# Design review: a minibinder against a DUF995 domain-containing protein

The target was a DUF995 domain-containing protein from Paracoccaceae.

Target sequence: MRRLVMLCMVWPGLALAESGPPPGGWETLSGGQIADALTSRVVVFPEGVAQYFLDDGRTVRAGGWGEWSVDDNRYCESWSGKRPICAEVDSDGTGLRFREDSGFVRAGRYGDL

Starting binder sequence: QEDEALRRLFSQGTPAERRRRANSLLSRAIRAASDPEERDAVFQTHEQRLGRGRSPAEVFREIAEMLRRRGNPEAAREIYESARRQ

A model of the two together, with the target as the first chain:
Amino acid sequence: MRRLVMLCMVWPGLALAESGPPPGGWETLSGGQIADALTSRVVVFPEGVAQYFLDDGRTVRAGGWGEWSVDDNRYCESWSGKRPICAEVDSDGTGLRFREDSGFVRAGRYGDL
Amino acid sequence: QEDEALRRLFSQGTPAERRRRANSLLSRAIRAASDPEERDAVFQTHEQRLGRGRSPAEVFREIAEMLRRRGNPEAAREIYESARRQ
Repeated sequence: MRRLVMLCMVWPGLALAESGPPPGGWETLSGGQIADALTSRVVVFPEGVAQYFLDDGRTVRAGGWGEWSVDDNRYCESWSGKRPICAEVDSDGTGLRFREDSGFVRAGRYGDL
Repeated sequence: QEDEALRRLFSQGTPAERRRRANSLLSRAIRAASDPEERDAVFQTHEQRLGRGRSPAEVFREIAEMLRRRGNPEAAREIYESARRQ
């Protein structure tokens, strides 16, 4: 049984762009990028829930006030003094995904576009 | 004049740009609030008036007047100064 091992050797020559720029996609944000993506912005989640991210580290939605921060390339939030919930953040320019350490994922879109 | 600054800020640009400026101004008004009750009052006024279809300029004028009535003219002034800087 012989397999197509030579296909792995094609990669060095593909530096020649076969197509135009790749389409926009999801990018995992660094800590600085998370701060830039959220500060003074509003994100709308399913069911129309809007969350504001203030430049003093406070966050708010209809259910009350919390705190948000960035630590080790992760977004963290806490509500009512409870233990922080932290997440990695992906963006495609208009949408955001918060992938929580628990494995839960929240997806929203900017509400100020 | 104070009303002029707000009207000018929200009369230019695309609707999306105007909404972003409104959110930025809200963040500054919240930051200028003197205590948690005042912070809540700023946010509640913003949400109530905006939800009734008021223009951003009207909303922030009402927030500034509420702040003055509460004895925080410095926060009201910050709203207008922030509008002029943008």

All structures and changes in binding described here were computed predictions, not laboratory measurements.

## R20E and S27R

With R20E and S27R, the design was expected to be a weaker binder than the start. On binder helix 2, R20 had sat near the like-charged target R41, while S27 had grazed target L54. The variant could not be placed reliably. Glutamate should suit a neighbouring arginine, so the bulk of R27 was the likelier problem, though neither change was tested alone.

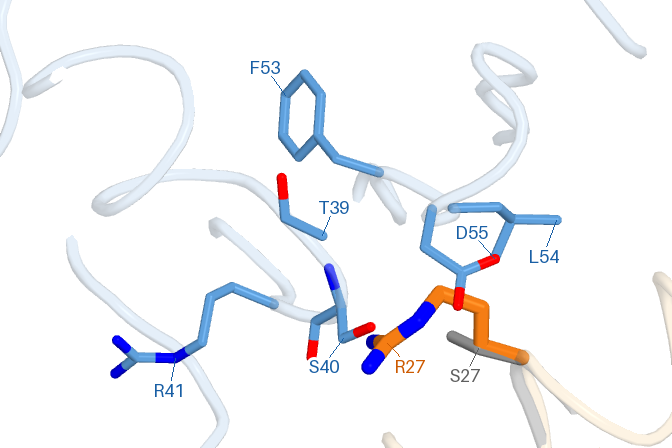
S27R is overlaid on the earlier pose near target S40, L54 and D55, with the old side chain gray, the new one orange and target residues blue. Only one of the repeated predictions is pictured each time, with dashes for its possible hydrogen bonds; the text counts only contacts that most of the models share.

## S27E and I30R

Pairing S27E with I30R was also expected to weaken binding. Binder I30 had rested against target W65, and S27 had only brushed target L54. No dependable binding arrangement emerged, possibly because a charged arginine was a poor substitute for isoleucine against the tryptophan ring.

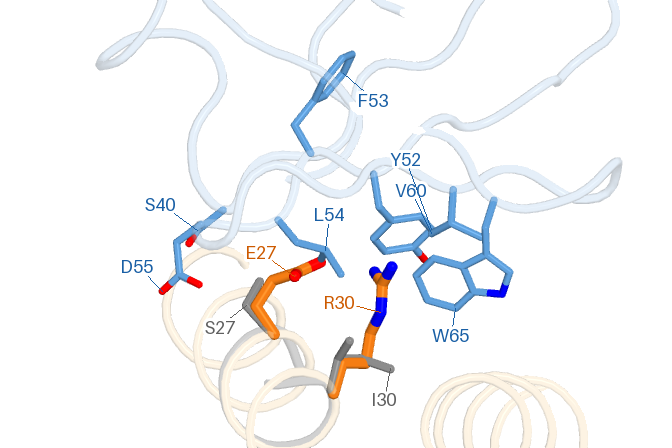
I30R and S27E are overlaid on the earlier pose near target Y52, L54 and W65.

## N23R and L26I

N23R with L26I gave a weaker predicted binder than the start. Binder N23 had lightly touched target S40, V42, Y52 and D112, and L26 had leaned on target Y52. The new placement was uncertain. Arginine may have crowded the site, or isoleucine's earlier branch may have fitted the ring less well.

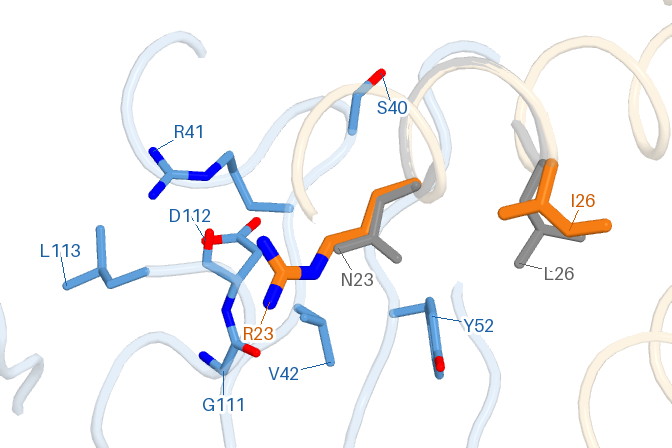
N23R and L26I are overlaid on the earlier pose near target S40, Y52 and D112.

## S24R and D40S

The variant with S24R and D40S was expected to be a stronger binder and became the best design so far. Binder S24 had lacked a steady contact, whereas R24 just reached target S40. On helix 3, binder S40 kept the aspartate's hydrogen bond to target W65 without its charge. Binder R28 also gained a salt bridge with target D55, so the benefit may have been partly indirect.

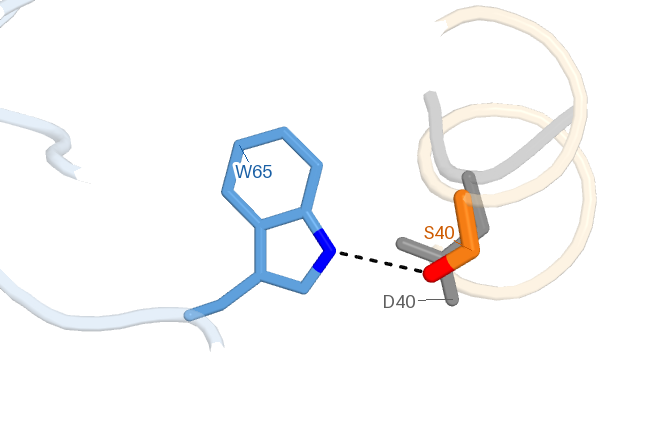
D40S is shown beside target W65.

## R28M and H46N

Adding R28M and H46N was expected to make a weaker binder than the best design so far. Methionine could not keep the salt bridge from binder R28 to target D55, while binder H46 had only skimmed target Y52. The lost charge pair seemed the likelier cause, but there was no reliable complex to check.

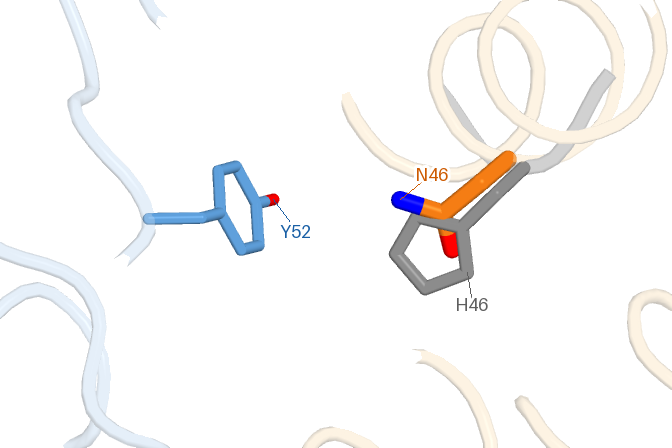
H46N is overlaid on the earlier pose beside target Y52.

## S27E and R39Q

S27E with R39Q was expected to yield a much stronger binder, and both changes were carried forward. Binder S27 had contacted target L54 and D55. E27 kept those partners and hydrogen-bonded to target S40, Y52 and the D55 backbone, despite sharing D55's charge. Binder Q39 stayed against target W65 and replaced a like-charge pairing with target R58 by a hydrogen bond.

The binder shifted, losing its R28 salt bridge and its S40 bond to target W65. The added hydrogen bonds and relief of repulsion at position 39 plausibly outweighed those losses.

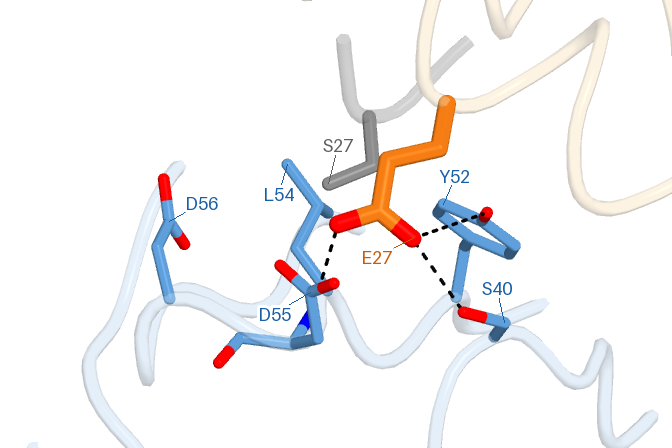
S27E is shown with target S40, Y52, L54 and D55.

## N23H and E27D

A much weaker binder was predicted from N23H and E27D. Binder N23 had hydrogen-bonded with target Y52, D112 and the S40 backbone, whereas H23 merely lay against target R41 and D112. Binder D27, one carbon shorter than glutamate, made only glancing contacts. Losing hydrogen bonds at both positions probably explained the drop.

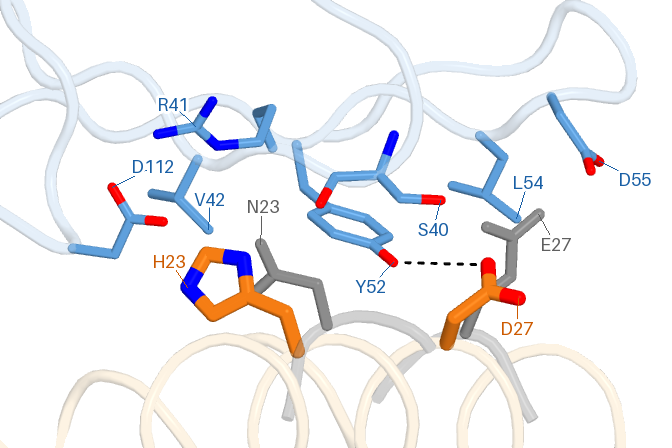
N23H and E27D are shown with target S40, R41, Y52 and D112.

## Q39Y and E47W

Q39Y and E47W were expected to weaken binding greatly. Binder Y39 stayed on target W65 but lost the hydrogen bond to target R58. Binder W47 extended the glutamate's contact with target A50 to V42 and V44, while binder E27 lost its hold on target D55. The extra nonpolar contact apparently did not repay the lost polar ones.

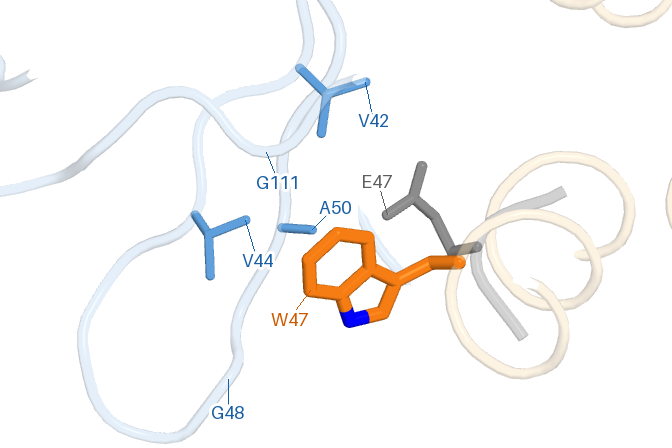
E47W is shown with target V42, V44 and A50.

## N23D and F43A

The N23D and F43A variant was expected to be a far weaker binder. Binder F43 had covered target A50, Q51, Y52 and V60, a surface alanine is too small to span. N23D put a negative charge where asparagine had hydrogen-bonded to the acidic target D112. Either change could explain why no convincing complex was modelled.

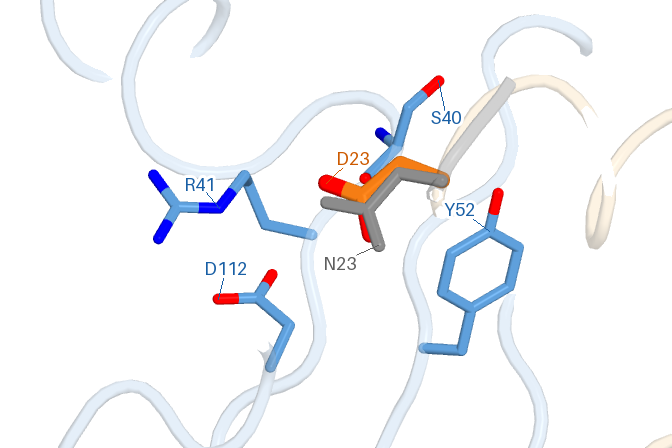
N23D is overlaid on the earlier pose near target S40, Y52 and D112.

## L26M and S40K

Predicted binding fell sharply with L26M and S40K. Binder L26 had sat against target Y52, and binder S40 had lightly touched target V60, R61, G63 and W65. The variant had no settled position. Flexible methionine may have supported the tyrosine less well, or lysine may have been unwelcome near target R61.

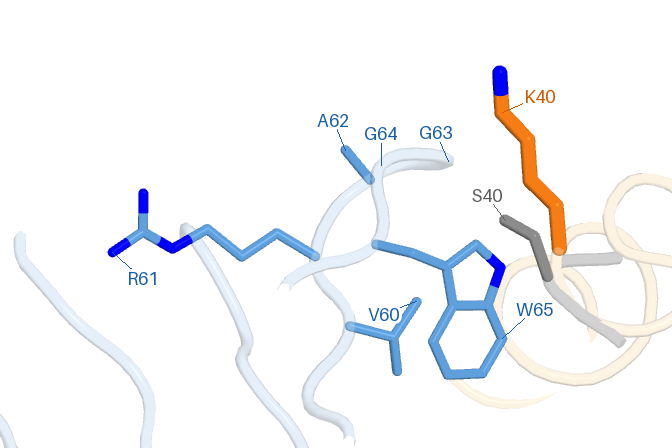
Binder S40K is overlaid on the earlier pose near target V60, R61 and W65.

## E27N, R31V and F43Y

Together, E27N, R31V and F43Y were expected to make a much stronger binder, which became the best design so far. Binder N27 kept hydrogen bonds to target S40 and the D55 backbone and added one to the D55 side chain. Binder V31 gave up salt bridges with target D55 and D56. Binder Y43 stayed on target Y52 and V60 but left A50 and Q51.

The binder shifted, with R20 replacing R19 against target R41. Swapping an acid for a neutral hydrogen-bond donor beside target D55 was a plausible source of the gain, but no single change could be credited.

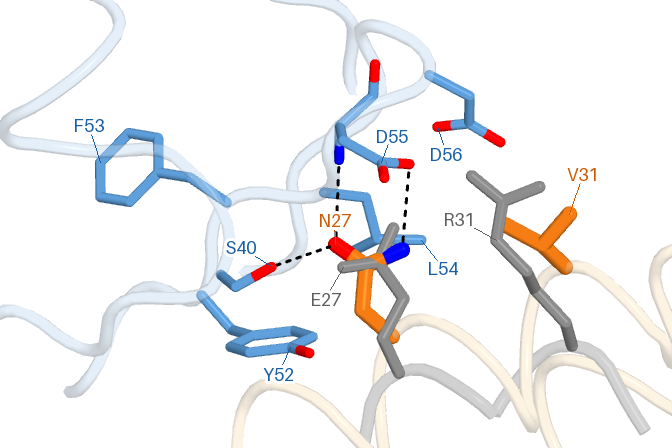
E27N and R31V are shown with target S40, L54, D55 and D56.

## R28K, I30Q and S40F

R28K, I30Q and S40F produced a far weaker predicted binder. In the best design so far, R28 again paired with target D55, binder S40 again bonded to target W65, and I30 lay against target Y52, L54 and W65. The variant's contacts could not be established. Polar glutamine on that hydrophobic patch was one reasonable suspect.

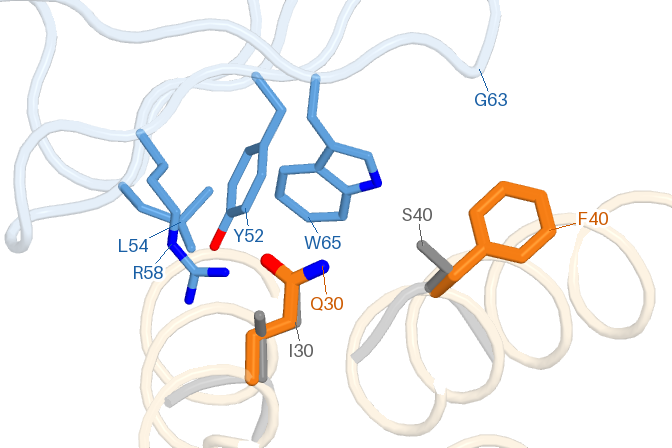
I30Q and S40F are overlaid on the earlier pose near target Y52, L54 and W65.

## R24H, S40W and Y43W

With R24H, S40W and Y43W, a weaker binder was expected. Binder H24 settled against target S40, and W43 retained the contacts with target Y52 and V60. Binder W40 lay against target V60, G64 and W65 but lost serine's hydrogen bond. Larger rings could thus be accommodated, with no apparent net benefit.

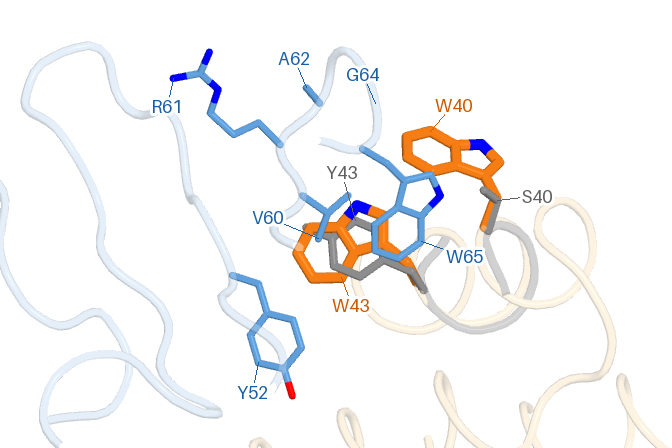
S40W and Y43W are shown with target Y52, V60, G64 and W65.

## R19N, N27S and S40K

The combination of R19N, N27S and S40K was expected to bind more weakly. In a shifted complex, binder N19 traded a bond to the target L113 backbone for bonds to target R41, D112 and the G111 backbone. Binder S27 held only target S40, losing Y52, L54 and D55, and K40 found no steady partner. Serine was probably too short to replace asparagine fully.

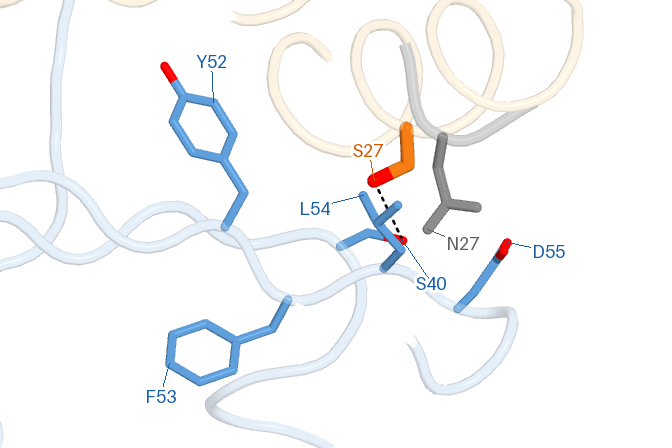
N27S is shown with target S40, Y52, L54 and D55.

## R19A and N27D

R19A with N27D lowered the expected binding strength. Binder A19 lost the hydrogen bond to the target L113 backbone and scarcely reached target D112. Binder D27 still bonded to target S40, Y52 and the D55 backbone, but brought a negative charge beside that aspartate. Both effects may have contributed.

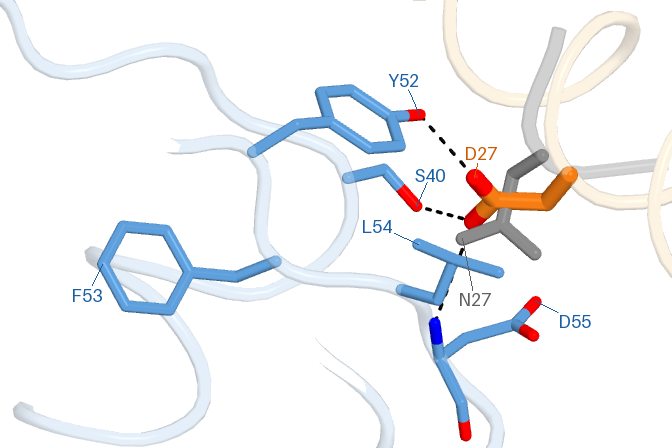
N27D is shown among target S40, Y52 and D55.

## N23H and A33L

N23H and A33L left predicted binding about the same and were not carried forward. Binder H23 lost the hydrogen bond to target D112, but kept its packing and backbone bond with target Y52 and added contact with target V42. Binder position 33, in a loop, had no steady partner before or after. Histidine's tolerance here suggested that E27D had mattered more in the earlier pairing, although the surroundings differed.

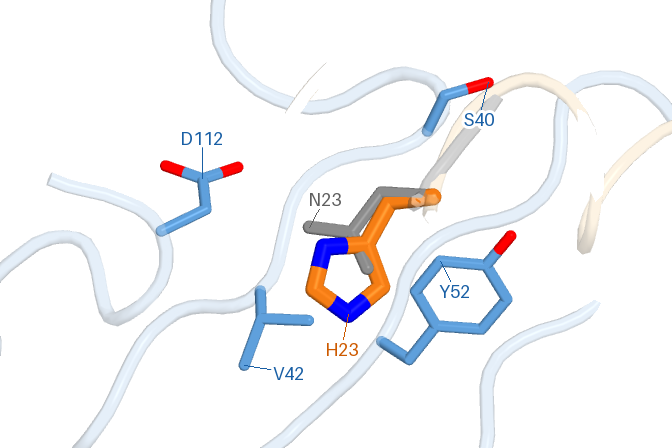
N23H is shown with target S40, V42, Y52 and D112.

## R28L and Y43R

The variant carrying R28L and Y43R was expected to be a much weaker binder. It sat differently on the target: binder L28 lay against target Y52 and L54 instead of pairing with D55, while R43 left target Y52 and V60 and only grazed L113. Removing a salt bridge and an aromatic contact together probably undid the earlier arrangement.

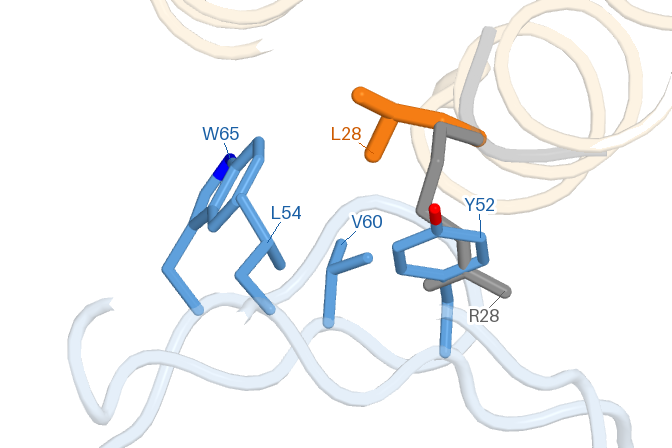
R28L is shown near target Y52 and L54, with the old binder overlaid on the new pose.

## Q39R and Y43F

Q39R and Y43F, which restored two starting residues, were expected to give a far weaker binder. Binder Q39 had hydrogen-bonded to target R58, and Y43 had rested on target Y52 and V60. No trustworthy placement was found. Renewed repulsion from target R58 was a likely factor, while the contacts showed no specific role for the tyrosine hydroxyl.

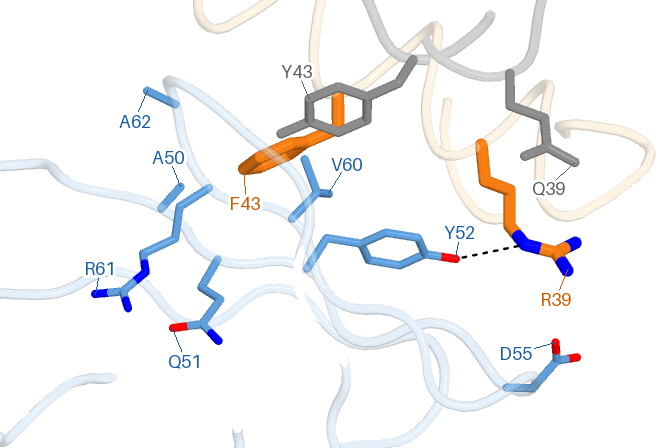
Y43F and Q39R are overlaid on the earlier pose near target A50, Y52 and V60.

## N27D and R49V

Much weaker binding was expected from N27D with R49V. Binder D27 again placed an acid beside target D55, and this time the binder shifted and the bond to that residue's backbone was absent. Binder position 49 had no steady target contact in either form, so the contacts did not explain its part in the drop.

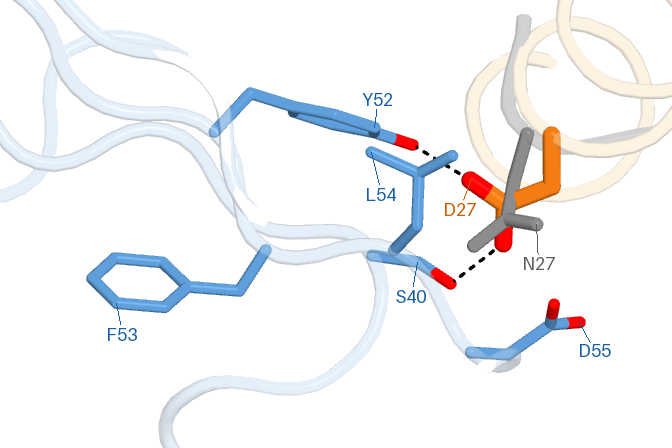
N27D is shown beside target S40, Y52, L54 and D55.

## The overall best: S24R, S27N, R31V, R39Q, D40S and F43Y

The highest-ranked design was the variant that added E27N, R31V and F43Y while retaining S24R, R39Q and D40S. It was expected to be a much stronger binder than the start, and its interface was modelled with confidence.

Final binder sequence: QEDEALRRLFSQGTPAERRRRANRLLNRAIVAASDPEEQSAVYQTHEQRLGRGRSPAEVFREIAEMLRRRGNPEAAREIYESARRQ

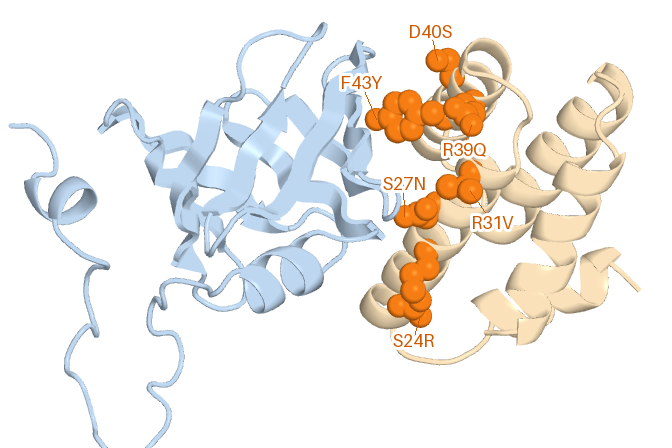
The whole complex is shown with the target pale blue, the binder pale orange and side chains that differ from the start as orange spheres.

## What the predictions favored

The predictions favored neutral hydrogen-bonding side chains at binder positions 27 and 39: asparagine facing target S40 and D55, and glutamine facing target R58. They also favored nonpolar cover for target Y52, L54, V60 and W65, supplied by binder L26, I30 and an aromatic ring at 43, tyrosine in the best design.

Around that core, binder R19 held the target L113 backbone, R20 paired with target D112, and R28 with target D55. A small serine at binder position 40 bonded to target W65, while position 23 accepted asparagine or, in one setting, histidine against target Y52.

The choices to avoid were aspartate at binder position 27, arginine at 39, polar or charged residues at 30, loss of the ring at 43, large side chains at 40, and replacement of R19 or R28. Each was tested only alongside other changes, so these preferences remained inferences from combinations.